# Designing an antibody Fv against a zinc-specific metallo-regulatory protein

The target is the zinc-specific metallo-regulatory protein from Bacillota.

Target sequence: MTVEQALQLLKEKGYKYTGKREEMVRIFAQEKRYMSAREMLSRMQEEYPALSFDTVYRNLTLFTDLNIVEVTELGGERKYRFRCSMDEHHHHLICLSCGKTRHIRSCPLDGMFGQPDGFRITDHKFEIYGYCSDCEESHV

Starting heavy (HC) and light (LC) chains, each numbered sequentially: VH: DVQLQESGPSLVKPSQTLSLTCSVTGDSVADDLWSWIRKFPGNRLEYMGYVDEYGDLFYNPSLKSRISITRDTSKNQYYLDLNSVTTEDTATYYCANTFKGYWGQGTLVTVSA VL: DIVLTQSPATLSVTPGNSVSLSCRASQSVFDGLHWYQQKSHESPRLLIKYTTQLMSGIPSRFSGSGSGTDFTLSINSVETEDFGMYFCQQYSPSTITFGGGTKLEIK

Folding the sequences together gives this model.
């Protein structure tokens, strides 16, 4: 997903362009990690000091429903990142400390179930959690 | 000092349009999200829809063919129109900003022949 | 649609005792669950936003917990002014729904 693709998708779905929506999308494109709504608010308040948490929350919910971002739960908190492919399913290694992600090139579950009788498989969820090398504890 | 006040008829006949006005003081209709919610007899709440600061609309899918929410930012008002009402539309209607916790007093509208 | 199921429908309690009210979502709403109180002949009153965030002016005996699909509103040492209806609510661009409510009444 690019910034331009995200803004075009919003337009196609009938949502108005705003500088706030563009800035949120640009922050996601720059960060390439899972971010909380509060982290996004903090970043957005540099340009929009009066921006409320509720406005950020509503736009993140919209972006999730439009598949502009994907959402996961880390430590009981909702976290968001830019969707990195147009494929409906993909998998990540997720750093528990900084939220940095790495793309898993293939789904390890593909082909495991075959085609079950009376059931059409449409999706699944599979993610791996750990710590990136930058966030591993160091000894002092 | 944010106040919301519903106004409109208390009685509407079946098949008519229910029209309500919300007058807002202490905040700007142009700058926030403003909602209509109703409470049926039996204490069931239904979120009807909103108009947001961008002018974007949300309508409850169960009402989408019948509901219209508009605003007049010069009067600092927003409006509900609900078409083709039946007795099942009898409820107390609230205007609100639910994210900030601002609610009007509510107005009972009875749909009766 | 995301259905919010509240239980019990009615909860009778002696003032001074503590209670818990349940709200269950038909699919994950993460932490996006809100709680309202409504007393007879009053407008709804927002108690808690985003599962745990107590609104200004709400007594500290109210608290929220949960995530995903299972949420709880807790009231420690219920007072007589706490009796009334309690609703949970969630927001999504595709649907915005309230739970069916729990009536808290004197035992």
């Amino acid at each position: 997903m690019t910034v331009e693709q995200a803004l075009q998708l919003l337009k196609e779905k009938g949502y108005k362009y705003t500088g706030k929506r563009e800035e949120m999308v640009r922050i996601f494109a720059q960060e390439k990690r899972y971010m909380s709504a509060r982290e996004m608010l903090s970043r957005m308040q540099e340009e929009y000091p009066a921006l409320s948490f509720d406005t950020v929350y509503r736009n993140l919910t919209l972006f999730t429903d439009l598949n502009i971002v994907e959402v996961t739960e880390l430590g009981g908190e909702r976290k968001y990142r830019f969707r990195c492919s147009m494929d409906e399913h993909h998998h990540h290694l997720i750093c528990l400390s900084c939220g940095k992600t790495r793309h898993i090139r293939s789904c390890p579950l593909d082909g495991m179930f075959g085609q079950p009788d009376g059931f059409r498989i449409t999706d699944h969820k599979f993610e791996i959690y750990g710590y990136c090398s930058d966030c591993e504890e160091s000894h002092v | 000092d944010v106040q919301l006040q519903e106004s409109g008829p208390s009685l509407v006949k079946p098949s008519q349009t229910l029209s309500l006005t919300c007058s807002v003081t202490g905040d700007s209709v142009a700058d926030d999200l403003w909602s209509w919610i109703r409470k049926f007899p039996g204490n069931r709440l239904e979120y009807m829809g909103y108009v947001d600061e961008y002018g974007d609309l949300f309508y409850n899918p169960s009402l989408k063919s019948r509901i219209s929410i508009t605003r007049d930012t010069s009067k600092n008002q927003y409006y509900l129109d609900l078409n083709s009402v039946t007795t099942e539309d009898t409820a107390t209607y609230y205007c609100a900003n639910t994210f900030k916790g601002y609610w009007g007093q509510g107005t009972l509208v009875t749909v009766s022949a | 649609d995301i259905v919010l199921t509240q239980s019990p429908a009615t909860l009778s309690v002696t003032p001074g005792n503590s209670v818990s009210l349940s709200c269950r979502a038909s699919q994950s709403v993460f932490d996006g669950l809100h709680w309202y109180q409504q007393k007879s002949h009053e407008s709804p009153r927002l108690l808690i936003k985003y599962t745990t965030q107590l609104m200004s002016g709400i007594p500290s005996r109210f608290s929220g917990s949960g995530s995903g699909t299972d949420f709880t509103l807790s009231i420690n040492s219920v007072e007589t002014e706490d009796f009334g209806m309690y609703f949970c609510q969630q927001y999504s661009p595709s649907t915005i729904t309230f739970g069916g409510g729990t009536k808290l009444e004197i035992k």

All structures and binding outcomes here are computed predictions, and none comes from a measurement.

## 1. LC Asp31

Problem: What does glutamate in place of LC Asp31, in CDR-L1, do?

Solution: The variant outperforms the starting design in silico and becomes the baseline. Both residues only graze target Tyr57 and Arg78, so the contacts leave the gain unexplained. Glutamate keeps the charge and adds reach, which may help.

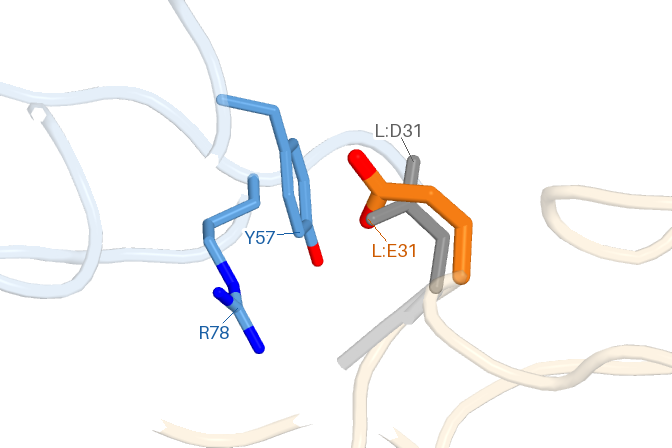
Glutamate (orange) in place of LC Asp31 (gray), with target Tyr57 and Arg78 (blue). Dashes in these pictures mark polar contacts in a single prediction; only those that persist from model to model count as bonds in the text.

## 2. HC Phe99, LC Gly32 and LC Lys49

Problem: How do leucine in place of HC Phe99 (CDR-H3), arginine in place of LC Gly32 (CDR-L1) and aspartate in place of LC Lys49 (framework) fare together?

Solution: They greatly underperform in silico, yielding no reliable pose. In the baseline, HC Phe99 rests against target Asp54 and Arg58, LC Gly32 skims target Tyr57, and LC Lys49 forms a salt bridge with target Asp54. Reversing that lysine's charge could cause repulsion, though no mutation is isolated.

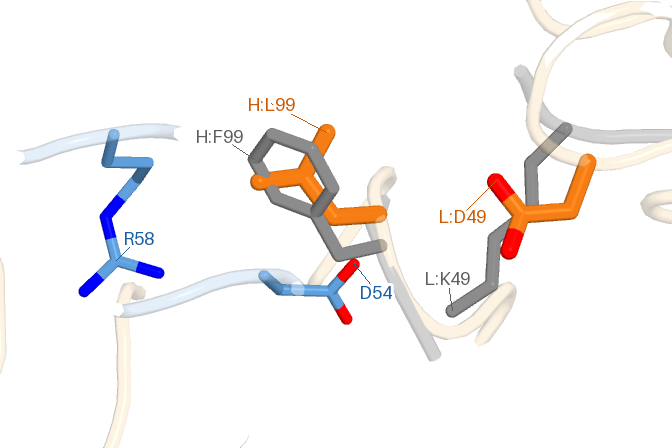
Leucine in place of HC Phe99 and aspartate in place of LC Lys49, overlaid on the baseline pose with target Asp54 and Arg58.

## 3. HC Phe99

Problem: What about threonine in place of HC Phe99 alone?

Solution: This underperforms the baseline in silico. Threonine still touches target Asp54 but loses target Arg58, suggesting that the broad aromatic ring makes a better partner for arginine.

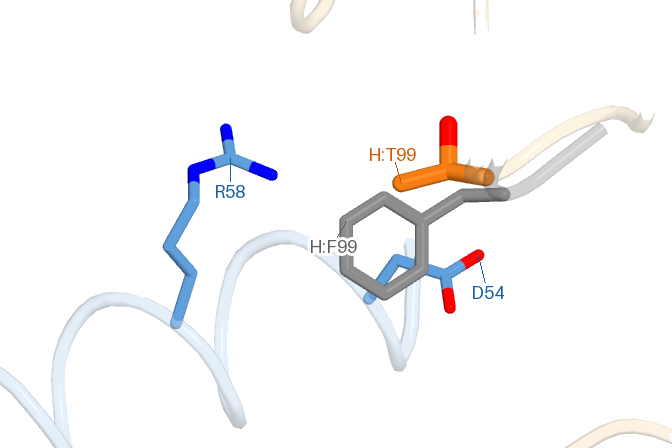
Threonine in place of HC Phe99, with target Asp54 and Arg58.

## 4. HC Leu33, HC Tyr54 and LC Pro93

Problem: What follows from proline in place of HC Leu33 (CDR-H1), tryptophan in place of HC Tyr54 (CDR-H2) and valine in place of LC Pro93 (CDR-L3)?

Solution: In silico, the variant outperforms by a wide margin, and all three mutations carry forward. HC Pro33 keeps leucine's contact with target Arg58. HC Trp54 gives up hydrogen bonds to target Lys16 and Asn59, but extends its packing from target Thr18 and Arg21 to Lys16, Thr55 and Asn59. LC Val93 only brushes target Thr61, whereas proline lies against Thr61 and Asp65.

Elsewhere, HC Tyr50 gains contact with target Arg58, HC Asp52 a salt bridge with target Arg21, and HC Asp56 a hydrogen bond to the target's Lys16 backbone. CDR-H2 may be better seated, but the credit belongs to the combination.

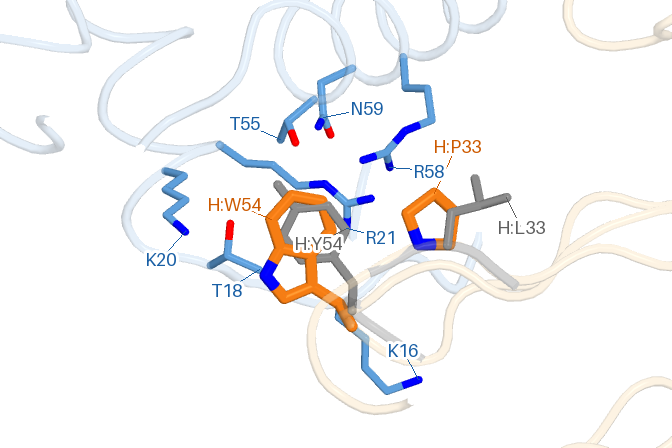
Tryptophan in place of HC Tyr54 and proline in place of HC Leu33, with target Lys16, Thr18, Arg21, Arg58 and Asn59.

## 5. HC Asp56, HC Phe99 and LC Tyr91

Problem: How does the design respond to tyrosine in place of HC Asp56 (CDR-H2), proline in place of HC Phe99 and phenylalanine in place of LC Tyr91 (CDR-L3)?

Solution: It underperforms severely in silico and cannot be placed with confidence. The mutations remove the acid that pairs with target Lys16 and Arg21, the CDR-H3 ring against target Arg58, and a hydroxyl in CDR-L3. The first two losses are plausible causes, but their shares are unknown.

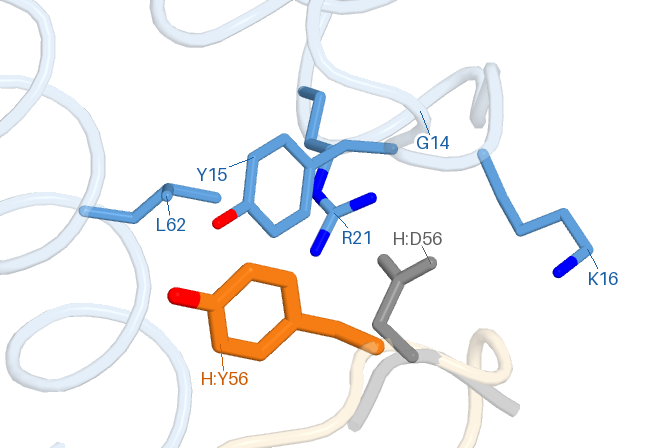
Tyrosine in place of HC Asp56, overlaid on the baseline pose with target Tyr15, Lys16 and Arg21.

## 6. LC Tyr91

Problem: What happens with valine in place of LC Tyr91?

Solution: Valine outperforms tyrosine in silico and joins the baseline. Tyrosine contacts target Tyr57, Arg58 and Thr61, and its backbone hydrogen-bonds to Tyr57. Valine retains only the packing against Tyr57. These losses do not explain the gain, although a smaller side chain might ease crowding.

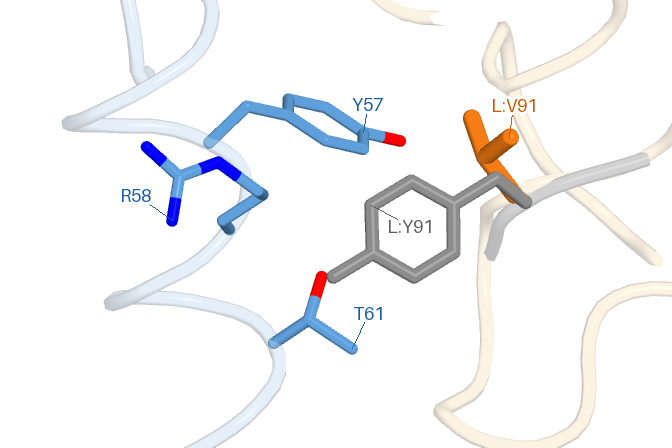
Valine in place of LC Tyr91, with target Tyr57, Arg58 and Thr61.

## 7. HC Asp56

Problem: How does glycine in place of HC Asp56 compare?

Solution: The variant underperforms heavily in silico. Aspartate packs against target Tyr15 and Lys16, hydrogen-bonds to the Lys16 backbone, and forms salt bridges with Lys16 and Arg21. Glycine holds no lasting contact, which probably explains much of the loss. LC Glu31 also comes near the like-charged target Glu77.

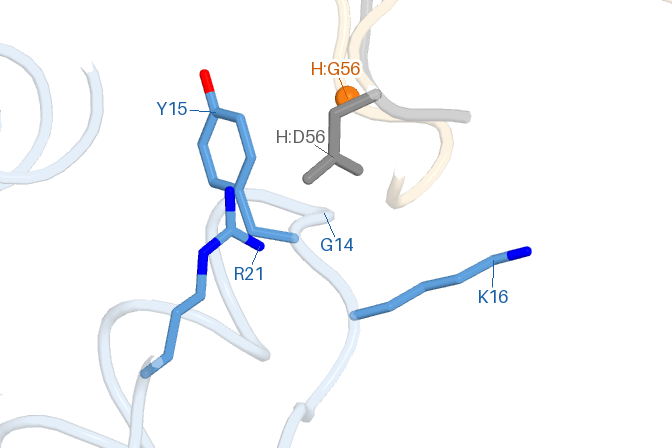
Glycine in place of HC Asp56, with target Gly14, Tyr15, Lys16 and Arg21.

## 8. LC Glu31

Problem: What is the effect of phenylalanine in place of LC Glu31?

Solution: It greatly underperforms in silico, with no dependable pose. In the current baseline, glutamate lies against target Tyr57 and hydrogen-bonds to the target's Arg78 backbone. A phenyl ring cannot make that bond and may be too bulky here.

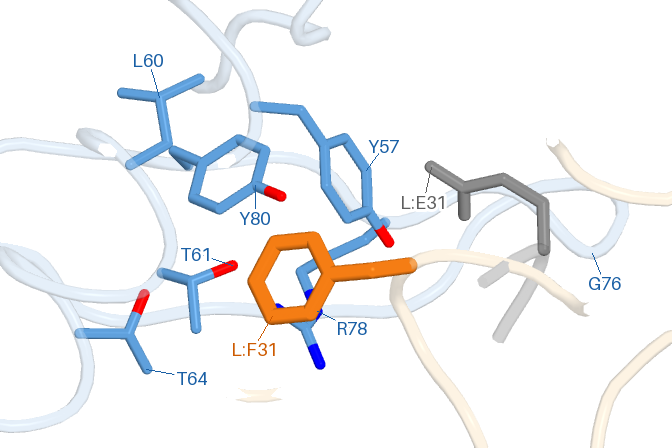
Phenylalanine in place of LC Glu31, overlaid on the baseline pose with target Tyr57, Arg78 and their neighbors.

## 9. HC Asp56

Problem: Where does asparagine in place of HC Asp56 leave the design?

Solution: In silico, it underperforms the baseline. Asparagine keeps the contact with target Tyr15 and the bond to the target's Lys16 backbone, but loses both salt bridges. Neither it nor HC Trp54 now packs against target Lys16. Set beside glycine's larger loss, this suggests that shape and hydrogen bonding help, and that charge adds more.

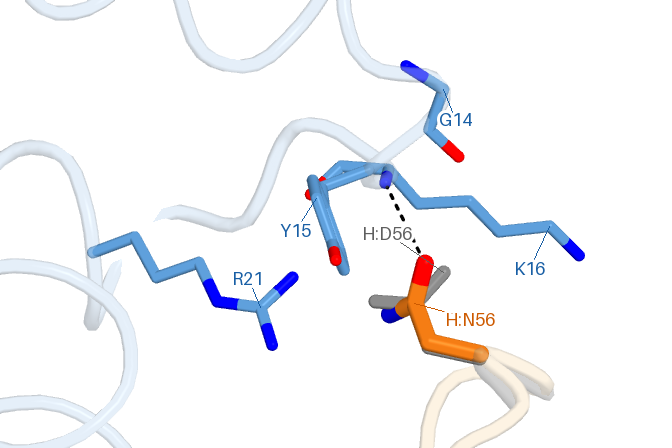
Asparagine in place of HC Asp56, with target Tyr15, Lys16 and Arg21.

## 10. LC Ser92

Problem: What comes of glutamate in place of LC Ser92, in CDR-L3?

Solution: This variant underperforms by a large margin in silico. Glutamate keeps the hydrogen bond from its own backbone to target Arg78, and adds packing and a salt bridge there. The contacts do not account for the result, so a new salt bridge is no guarantee of better predicted binding.

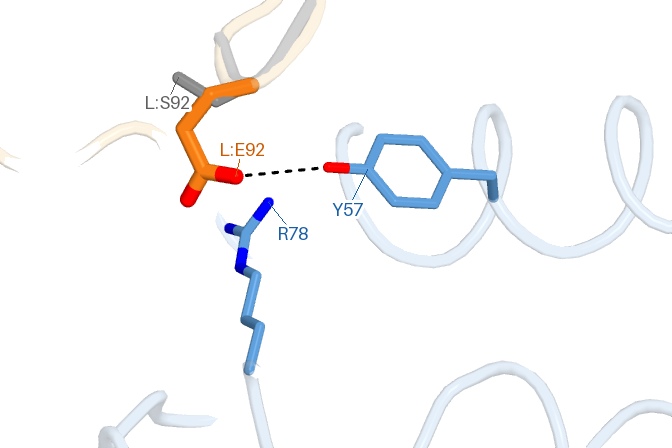
Glutamate in place of LC Ser92, with target Tyr57 and Arg78.

## 11. LC Tyr50

Problem: How does lysine in place of LC Tyr50, in CDR-L2, fare?

Solution: Lysine underperforms sharply in silico, leaving the pose uncertain. Tyrosine sits against target Phe53 and Tyr57 and hydrogen-bonds to target Asp54. Lysine could in principle pair with that acid, but probably cannot replace a ring on this aromatic patch.

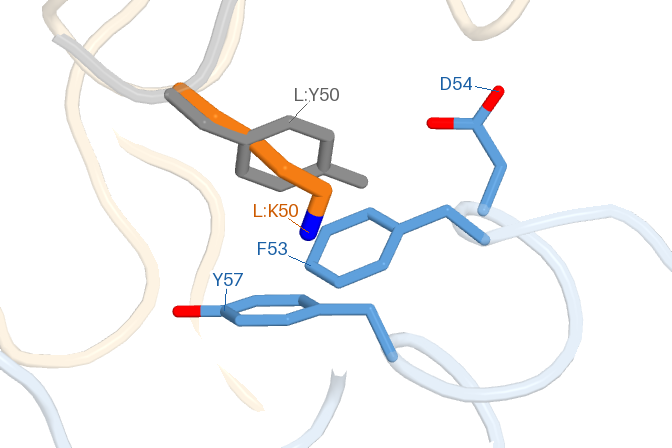
Lysine in place of LC Tyr50, overlaid on the baseline pose with target Phe53, Asp54 and Tyr57.

## 12. HC Phe58, HC Phe99 and LC Tyr50

Problem: What results from arginine in place of HC Phe58 (CDR-H2), proline in place of HC Phe99 and serine in place of LC Tyr50?

Solution: Together they greatly underperform in silico, and no trustworthy pose emerges. Three rings disappear: HC Phe58 from target Tyr15 and Leu62, HC Phe99 from target Asp54 and Arg58, and LC Tyr50 from target Phe53 and Tyr57. Lost packing is a likely cause, though no single mutation can be blamed.

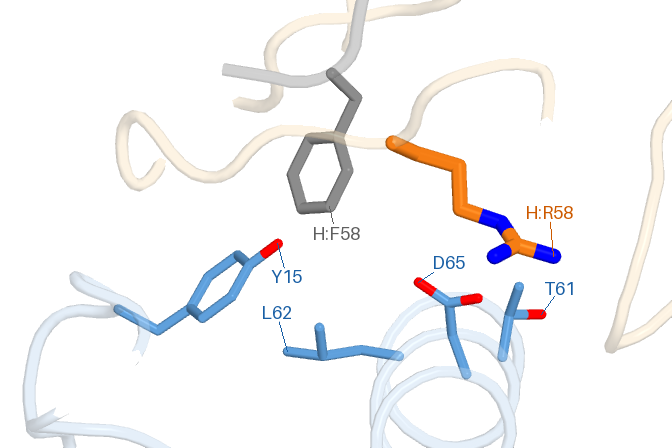
Arginine in place of HC Phe58, with target Tyr15, Thr61, Leu62 and Asp65.

## 13. HC Asp52, HC Trp54 and LC Phe30

Problem: What about glutamate in place of HC Asp52 (CDR-H2), phenylalanine in place of HC Trp54 and tyrosine in place of LC Phe30 (CDR-L1)?

Solution: The combination underperforms in silico. HC Glu52 preserves the salt bridge to target Arg21, and LC Tyr30 adds target Val71 to existing contacts with Glu73 and Arg78. HC Phe54 keeps target Thr18 and gains Lys20, but loses Lys16, Arg21 and Asn59. The smaller ring may be responsible, but it is not tested alone.

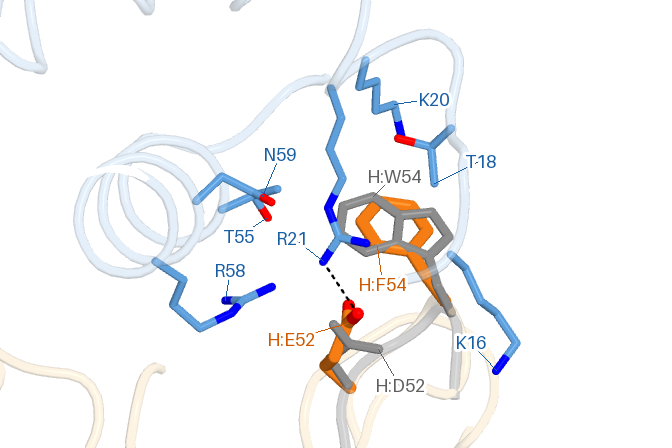
Phenylalanine in place of HC Trp54 and glutamate in place of HC Asp52, with target Lys16, Thr18, Lys20, Arg21 and Asn59.

## 14. LC Gln53

Problem: What does lysine in place of LC Gln53, in CDR-L2, do?

Solution: It roughly matches the baseline in silico and is not kept. Glutamine scarcely reaches target Arg38 and lysine finds no stable partner, so this position seems peripheral.

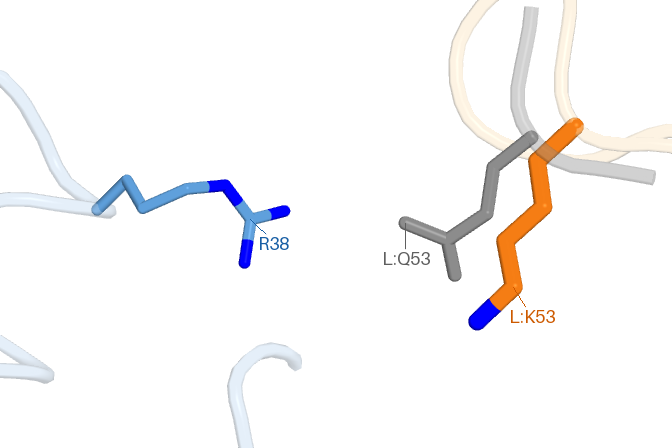
Lysine in place of LC Gln53, with target Arg38.

## What this target wants

Variant 6 is the best overall and far outperforms the start in silico. It carries HC Pro33 and Trp54 with LC Glu31, Val91 and Val93.

Final sequence: VH: DVQLQESGPSLVKPSQTLSLTCSVTGDSVADDPWSWIRKFPGNRLEYMGYVDEWGDLFYNPSLKSRISITRDTSKNQYYLDLNSVTTEDTATYYCANTFKGYWGQGTLVTVSA VL: DIVLTQSPATLSVTPGNSVSLSCRASQSVFEGLHWYQQKSHESPRLLIKYTTQLMSGIPSRFSGSGSGTDFTLSINSVETEDFGMYFCQQVSVSTITFGGGTKLEIK

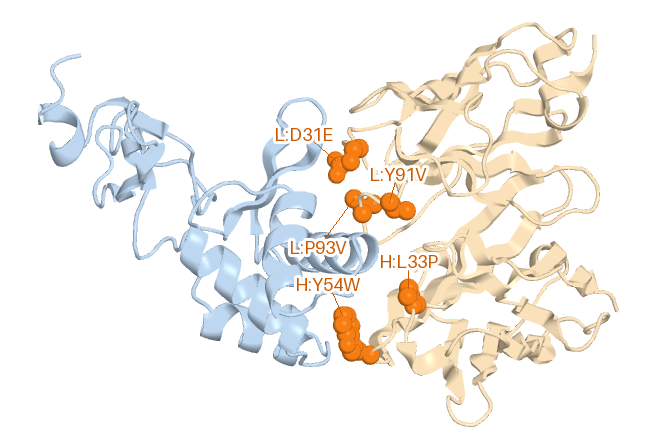
The final complex, with the target pale blue, the binder pale orange and side chains that differ from the start as orange spheres.

On the HC, the predictions favor acids facing the target's basic residues: Asp56 most clearly, against target Lys16 and Arg21, with HC Asp52 and Glu53 pairing with target Arg21 and Arg58 respectively. They also favor an aromatic ring at HC 99 and, on evidence from combined mutations only, HC Trp54 and Phe58.

On the LC, they favor Tyr50 on the target's Phe53 and Tyr57 patch, glutamate at 31, a compact valine at 91 and serine at 92, while LC Lys49 pairs with target Asp54. They argue against neutralizing HC Asp56, removing the rings of HC Phe99 or LC Tyr50, and putting phenylalanine at LC 31 or glutamate at LC 92.